Client: The target is the beta-like protein region of a bacterial DNA polymerase: MDKNTVITAIIFFEKCLTDKGINISKIILFGSYANGTPDNESDVDLVIVSNDFDGKNIFERATLTKEAEILTIKKYLIPLDIITFSDKEFESQSINGEIIYDKTKKAA

The starting binder is a 93-residue minibinder: NLKLFAIIASKFIERLLREYGKSKNSKELLSYLKKLKKARKDGPDGKKLFKRALDAFKALKKAVEENGSDEEYEAAEKQFDFLFDRYEDFYDD

Predicted starting complex, target first:
Amino acid sequence: MDKNTVITAIIFFEKCLTDKGINISKIILFGSYANGTPDNESDVDLVIVSNDFDGKNIFERATLTKEAEILTIKKYLIPLDIITFSDKEFESQSINGEIIYDKTKKAA
Amino acid sequence: NLKLFAIIASKFIERLLREYGKSKNSKELLSYLKKLKKARKDGPDGKKLFKRALDAFKALKKAVEENGSDEEYEAAEKQFDFLFDRYEDFYDD
Repeated sequence: MDKNTVITAIIFFEKCLTDKGINISKIILFGSYANGTPDNESDVDLVIVSNDFDGKNIFERATLTKEAEILTIKKYLIPLDIITFSDKEFESQSINGEIIYDKTKKAA
Repeated sequence: NLKLFAIIASKFIERLLREYGKSKNSKELLSYLKKLKKARKDGPDGKKLFKRALDAFKALKKAVEENGSDEEYEAAEKQFDFLFDRYEDFYDD
């Protein structure tokens, strides 16, 4: 699958999340698609950063994102590997990837 | 279609296994993750993939019951009501 199709699916996924009232701080593409080495079996690896995940366990976070994930798979047939962080948790992370969405750049 | 639904269910359970298994340093749960991921990528029929996803989910529920809070366990069960109840009617064991 080419990277432009993957980026289009990620933008759709972001819109599905925001349509459900989830405030996304960042979406970061990492792994093989970000490194330019994907194959036909590669998953799309995403980090999703949001203050709405603060104070929520991983099961509660999955509930917040599940509809957007389902809609994205139905429309693009692209399975996403999602990792979630609150803004505070993300401050301590060192993720080597490509920023697809950044709330601060949009607000500027 | 049944295969798409099984893929969706598998992906949700893989995410839960990855995040919970890493947070607890559980080799058992991460082993279930690897097996389920391989089964999905090998392209089995939807019924077979869904049964493997259910087996992995049962292992996750047991680990949360043993090591997690009641709140975490309740949240884990609610995660799959939409995905599993209607599909399970077709593959009743």

What does the site look like?

Consultant: The target offers nonpolar helix residues, including I58, F59, I70 and I73, beside a strand running from D81 to T84. Its D43, E69 and D81 supply negative charge. The structures and binding effects here are all computed, not measured.

Client: The first step is K41R/A76E. What happens?

Consultant: Binder K41 forms a salt bridge with target D43 and a hydrogen bond to the target's E41 backbone, while A76 rests against target F59. Predicted binding is weaker. Arginine keeps the bridge but loses the hydrogen bond, and glutamate puts charge beside an aromatic ring. Either could be responsible.

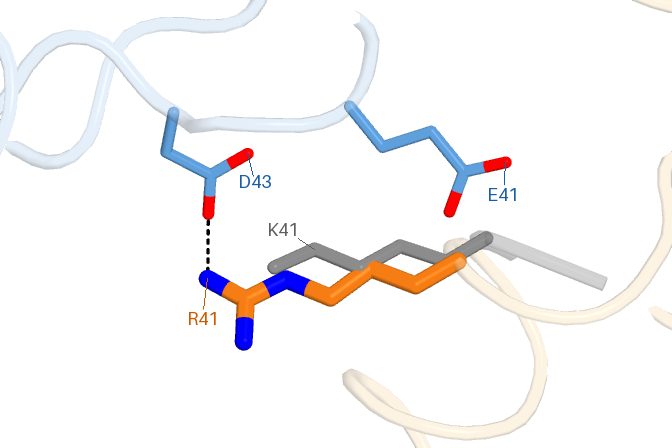
K41R near target E41 and D43, with the old side chain gray, the new one orange and target residues blue. Throughout, dashed lines are the polar contacts of just the one model drawn; the text goes by what most predictions agree on, which may be fewer bonds.

Client: What about R18Q/Y20A?

Consultant: Binder R18 pairs with target D81 and hydrogen-bonds to the target's I82 backbone; Y20 covers target I58 and F59. The pair weakens predicted binding. Glutamine finds no lasting partner and alanine only grazes target I58, so both losses may contribute.

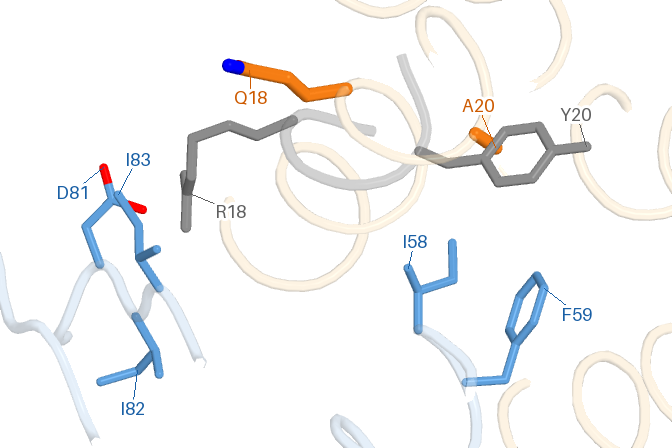
R18Q/Y20A with target I58, F59 and D81 to I83.

Client: And R15Y?

Consultant: Binder R15 lies against target A62 and I82, hydrogen-bonds to T65 and forms a salt bridge with E69. Predicted binding is far weaker, and the binder can no longer be placed reliably. A broad, rigid ring may not fit there.

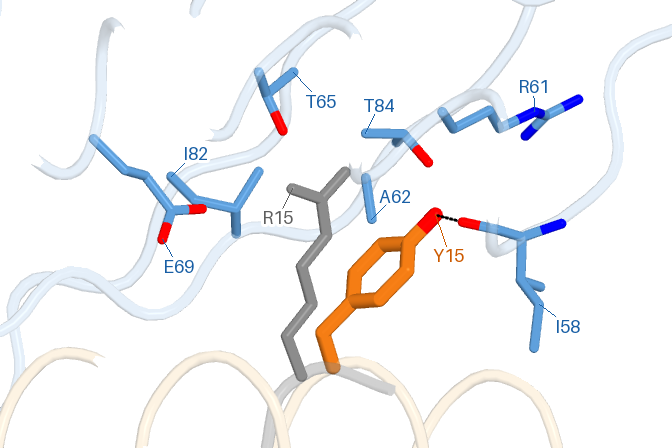
R15Y amid target A62, T65, E69 and I82.

Client: Same position, R15N?

Consultant: This also gives up the arginine's contacts, including its bridge to target E69. Predicted binding is stronger, making this the best design so far. Asparagine hydrogen-bonds to target E69 and the L80 backbone, which suggests a compact polar group suits the spot better than a bulky one.

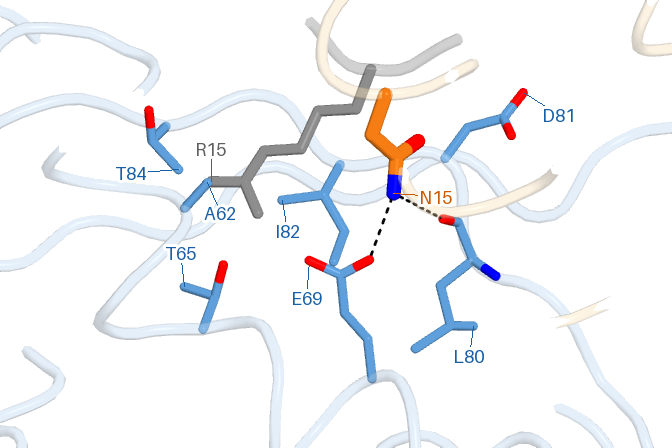
R15N with target E69, L80 and I82.

Client: With N15 in place, what does L33Y do?

Consultant: Binder L33, in the second helix, has no regular partner on the target. Predicted binding is about the same, so leucine stays. Tyrosine just brushes target D81, probably too lightly to matter.

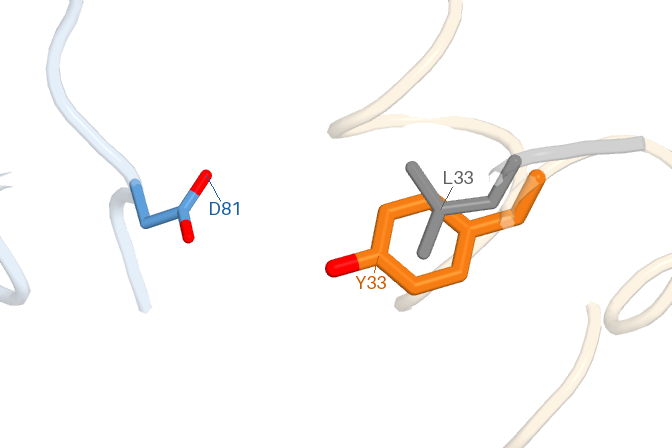
L33Y beside target D81.

Client: How about Q79T?

Consultant: Binder Q79, in the fourth helix, hydrogen-bonds to target T63 and the F59 backbone. Predicted binding comes out weaker. Threonine hardly reaches either residue and seems too short for this position.

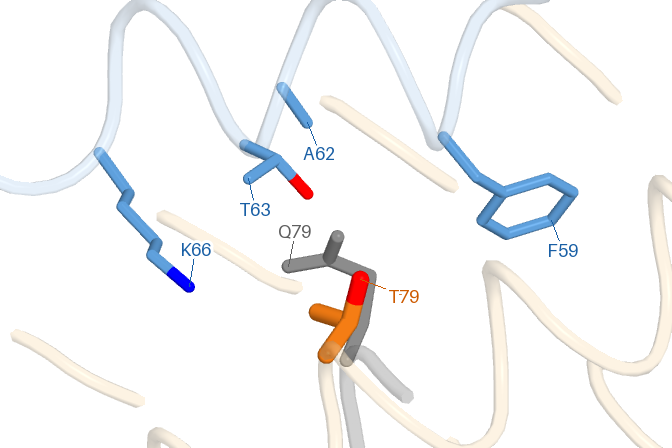
Q79T facing target F59, A62, T63 and K66.

Client: And Y20F/Q79M?

Consultant: Binder Y20 sits on target I58 and F59, and Q79 makes the hydrogen bonds just described. The result is far weaker predicted binding. Phenylalanine keeps the tyrosine's partners, while methionine meets target A62 and K66. Losing the hydroxyl, the amide or both may matter, but this step cannot separate them.

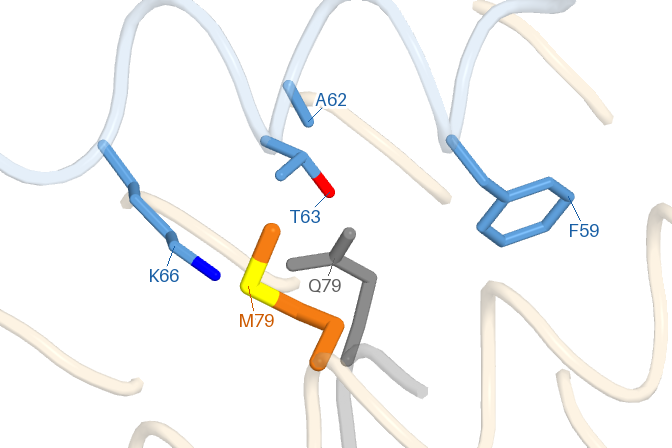
Q79M near target F59, A62, T63 and K66.

Client: What comes of K11T/E19Q?

Consultant: Binder K11 touches target I73, P79 and L80 and forms a salt bridge with D81. Binder E19 touches target I58 and hydrogen-bonds to T84. Predicted binding grows stronger, and both mutations join the best design so far. Threonine retains target I73 and P79; glutamine keeps the T84 bonds and adds contact with I83. Removing negative charge near an acidic surface might help, though neither mutation can be credited alone.

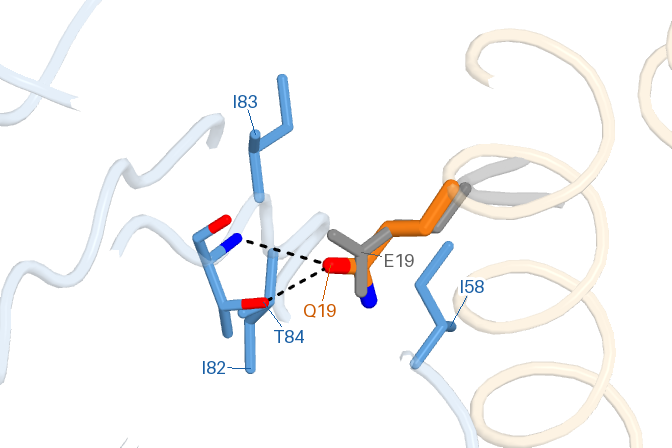
E19Q with target I58, I82, I83 and T84.

Client: From there, Q79M/D92N?

Consultant: Binder Q79 still bonds to target F59 and T63, whereas D92, near the chain's end, makes no persistent contact. Predicted binding is much weaker. Methionine lies against target A62 and T63, and N92 stays unengaged. Binder N15 and Q19 also lose hydrogen bonds, perhaps because the binder shifts.

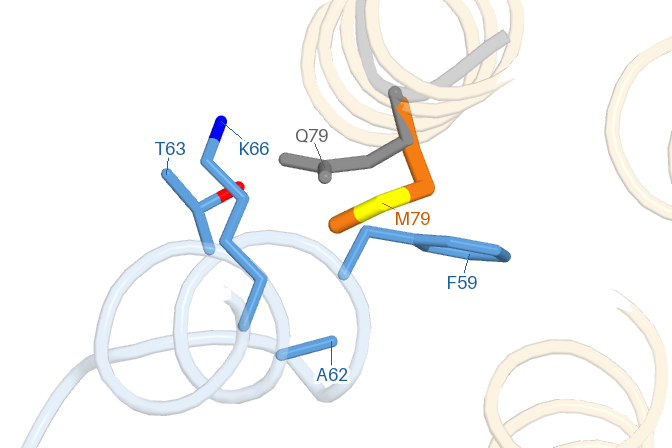
Q79M alongside target F59, A62, T63 and K66.

Client: Does E71S change anything?

Consultant: Binder E71 only skims target N57. Predicted binding is essentially unchanged, and the mutation is dropped. Serine makes the same faint contact, so the position appears peripheral.

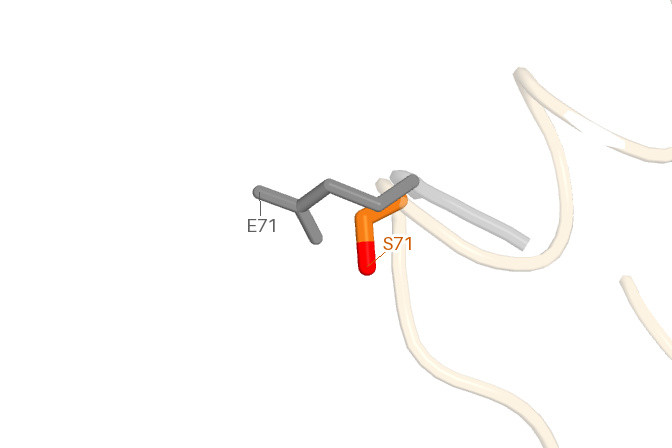
E71S, with no target residue close enough to draw.

Client: What about Q79M by itself?

Consultant: Again the glutamine's hydrogen bonds to target F59 and T63 are at stake. Predicted binding holds about level, so Q79 remains. Methionine's contact with target A62 and T63 may compensate for them. This implicates D92N, at least alongside M79, in the earlier drop, although its contacts offer no explanation.

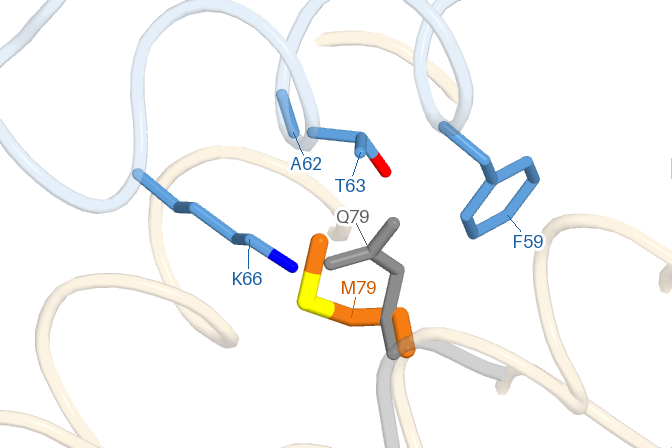
Q79M with target F59, A62, T63 and K66.

Client: And R18K?

Consultant: Binder R18 has its salt bridge to target D81 and its hydrogen bond to the I82 backbone. There is little change in predicted binding, and arginine stays. Lysine loses the hydrogen bond but keeps the bridge and touches target I83, so either long, positive side chain seems adequate.

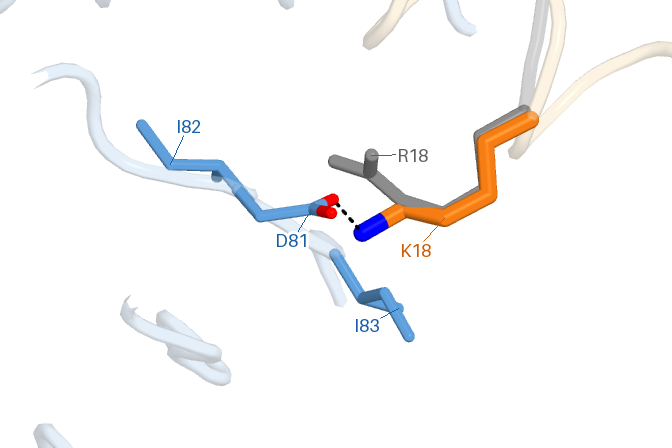
R18K next to target D81, I82 and I83.

Client: How does F12L fare?

Consultant: In the best design so far, binder F12 leans on target A62 and K66. Leucine gives stronger predicted binding and is carried forward. It contacts target K66, E69 and I70, and plausibly settles against that helix more easily than the ring does.

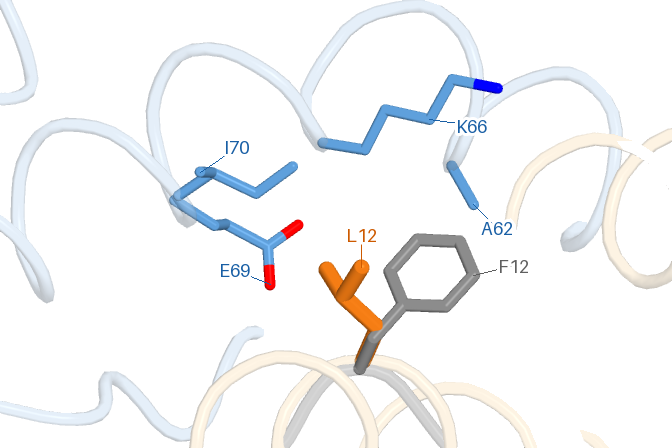
F12L among target A62, K66, E69 and I70.

Client: Then Y20M/R40Y?

Consultant: Binder Y20 covers target I58 and F59, and R40 touches target P79. Predicted binding becomes far weaker. No dependable arrangement of the complex emerges, so contacts cannot show which mutation is responsible.

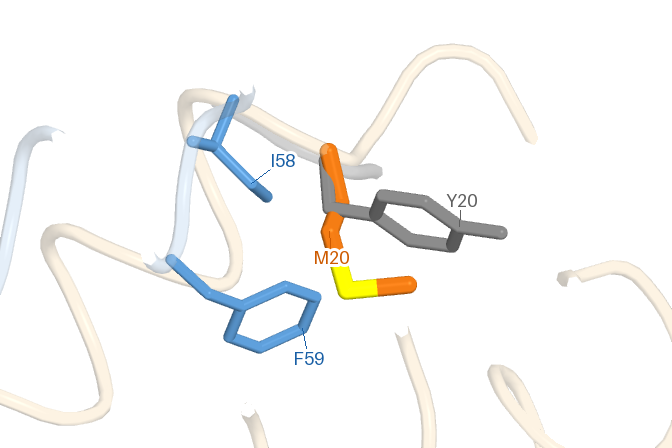
Y20M near target I58 and F59.

Client: What happens with L16M/Q79M?

Consultant: Binder L16 touches target I58 and F59, while Q79 lies against target F59 and bonds to its backbone and T63. Together they strengthen predicted binding, and both are kept. M16 meets target F59 and A62, and M79 spans target A62, T63 and K66, so the flexible chains may cover this helix jointly. The earlier neutral result for Q79M hints that L16M matters, but that comparison predates F12L.

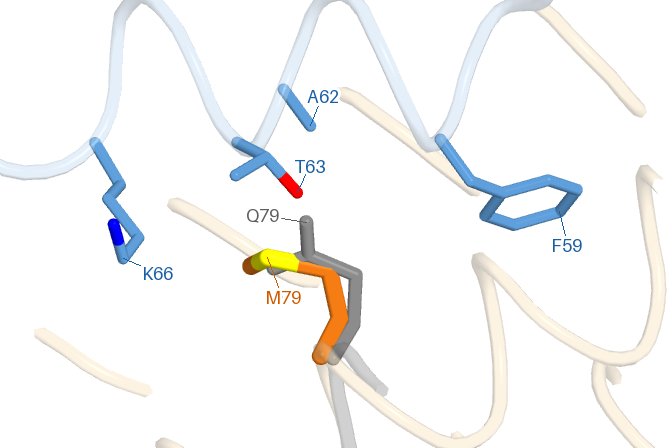
Q79M by target F59, A62, T63 and K66.

Client: And Y20Q?

Consultant: Binder Y20 still rests on target I58 and F59. Predicted binding is weaker, so tyrosine stays. Glutamine keeps target I58 but loses F59, a likely cost. Ring contact may not be everything, since the design carrying phenylalanine also fares poorly, albeit with a second mutation.

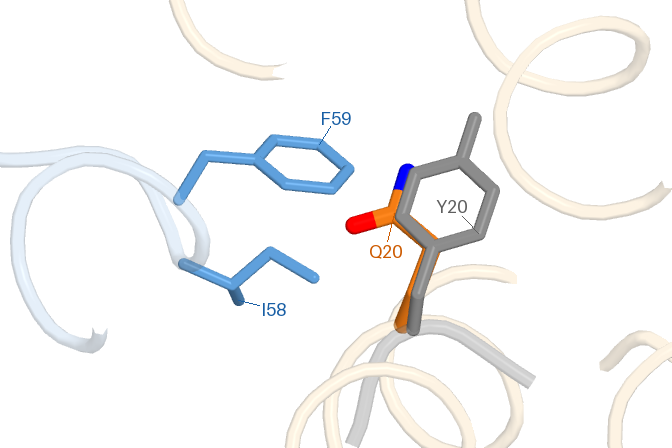
Y20Q beside target I58 and F59.

Client: Which design is best overall?

Consultant: It carries K11T/F12L/R15N/L16M/E19Q/Q79M, with a confidently modelled interface and far stronger predicted binding than the start. Its sequence is: NLKLFAIIASTLIENMLRQYGKSKNSKELLSYLKKLKKARKDGPDGKKLFKRALDAFKALKKAVEENGSDEEYEAAEKMFDFLFDRYEDFYDD

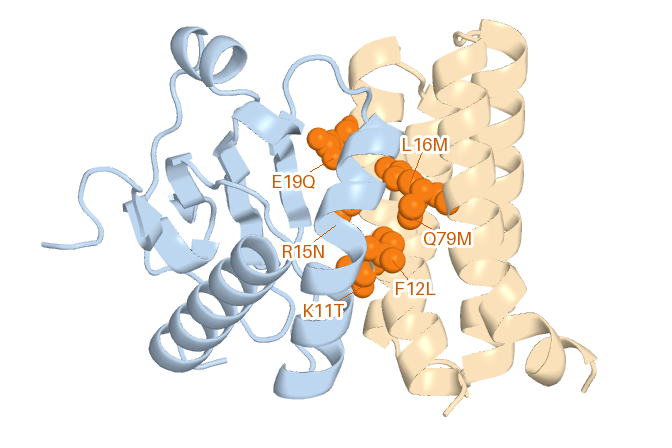
The final complex, with the target pale blue, the binder pale orange and side chains that differ from the start as orange spheres.

Client: So what does this target want from a binder?

Consultant: The predictions favor nonpolar cover for the target's helices and hydrogen bonds along its strand. Binder M16, Y20, L60, V64, A75 and A76 surround target F59, while I8, L12 and F82 cover target I70. Leucine is preferred to phenylalanine at binder position 12. Position 79 appears to need length, with glutamine or methionine serving.

On the polar side, they favor a compact amide at binder position 15, bonding to target E69 and the L80 and I82 backbone. Binder Q19 bonds to target T84, though its benefit is seen only together with T11. Arginine or lysine suits position 18, near target D81, and binder K37 and K41 pair with target D43.

They argue against tyrosine at binder position 15, threonine at 79 and replacing Y20, although only Y20Q isolates that position. Charge beside target F59 and D92N alongside M79 also warrant caution.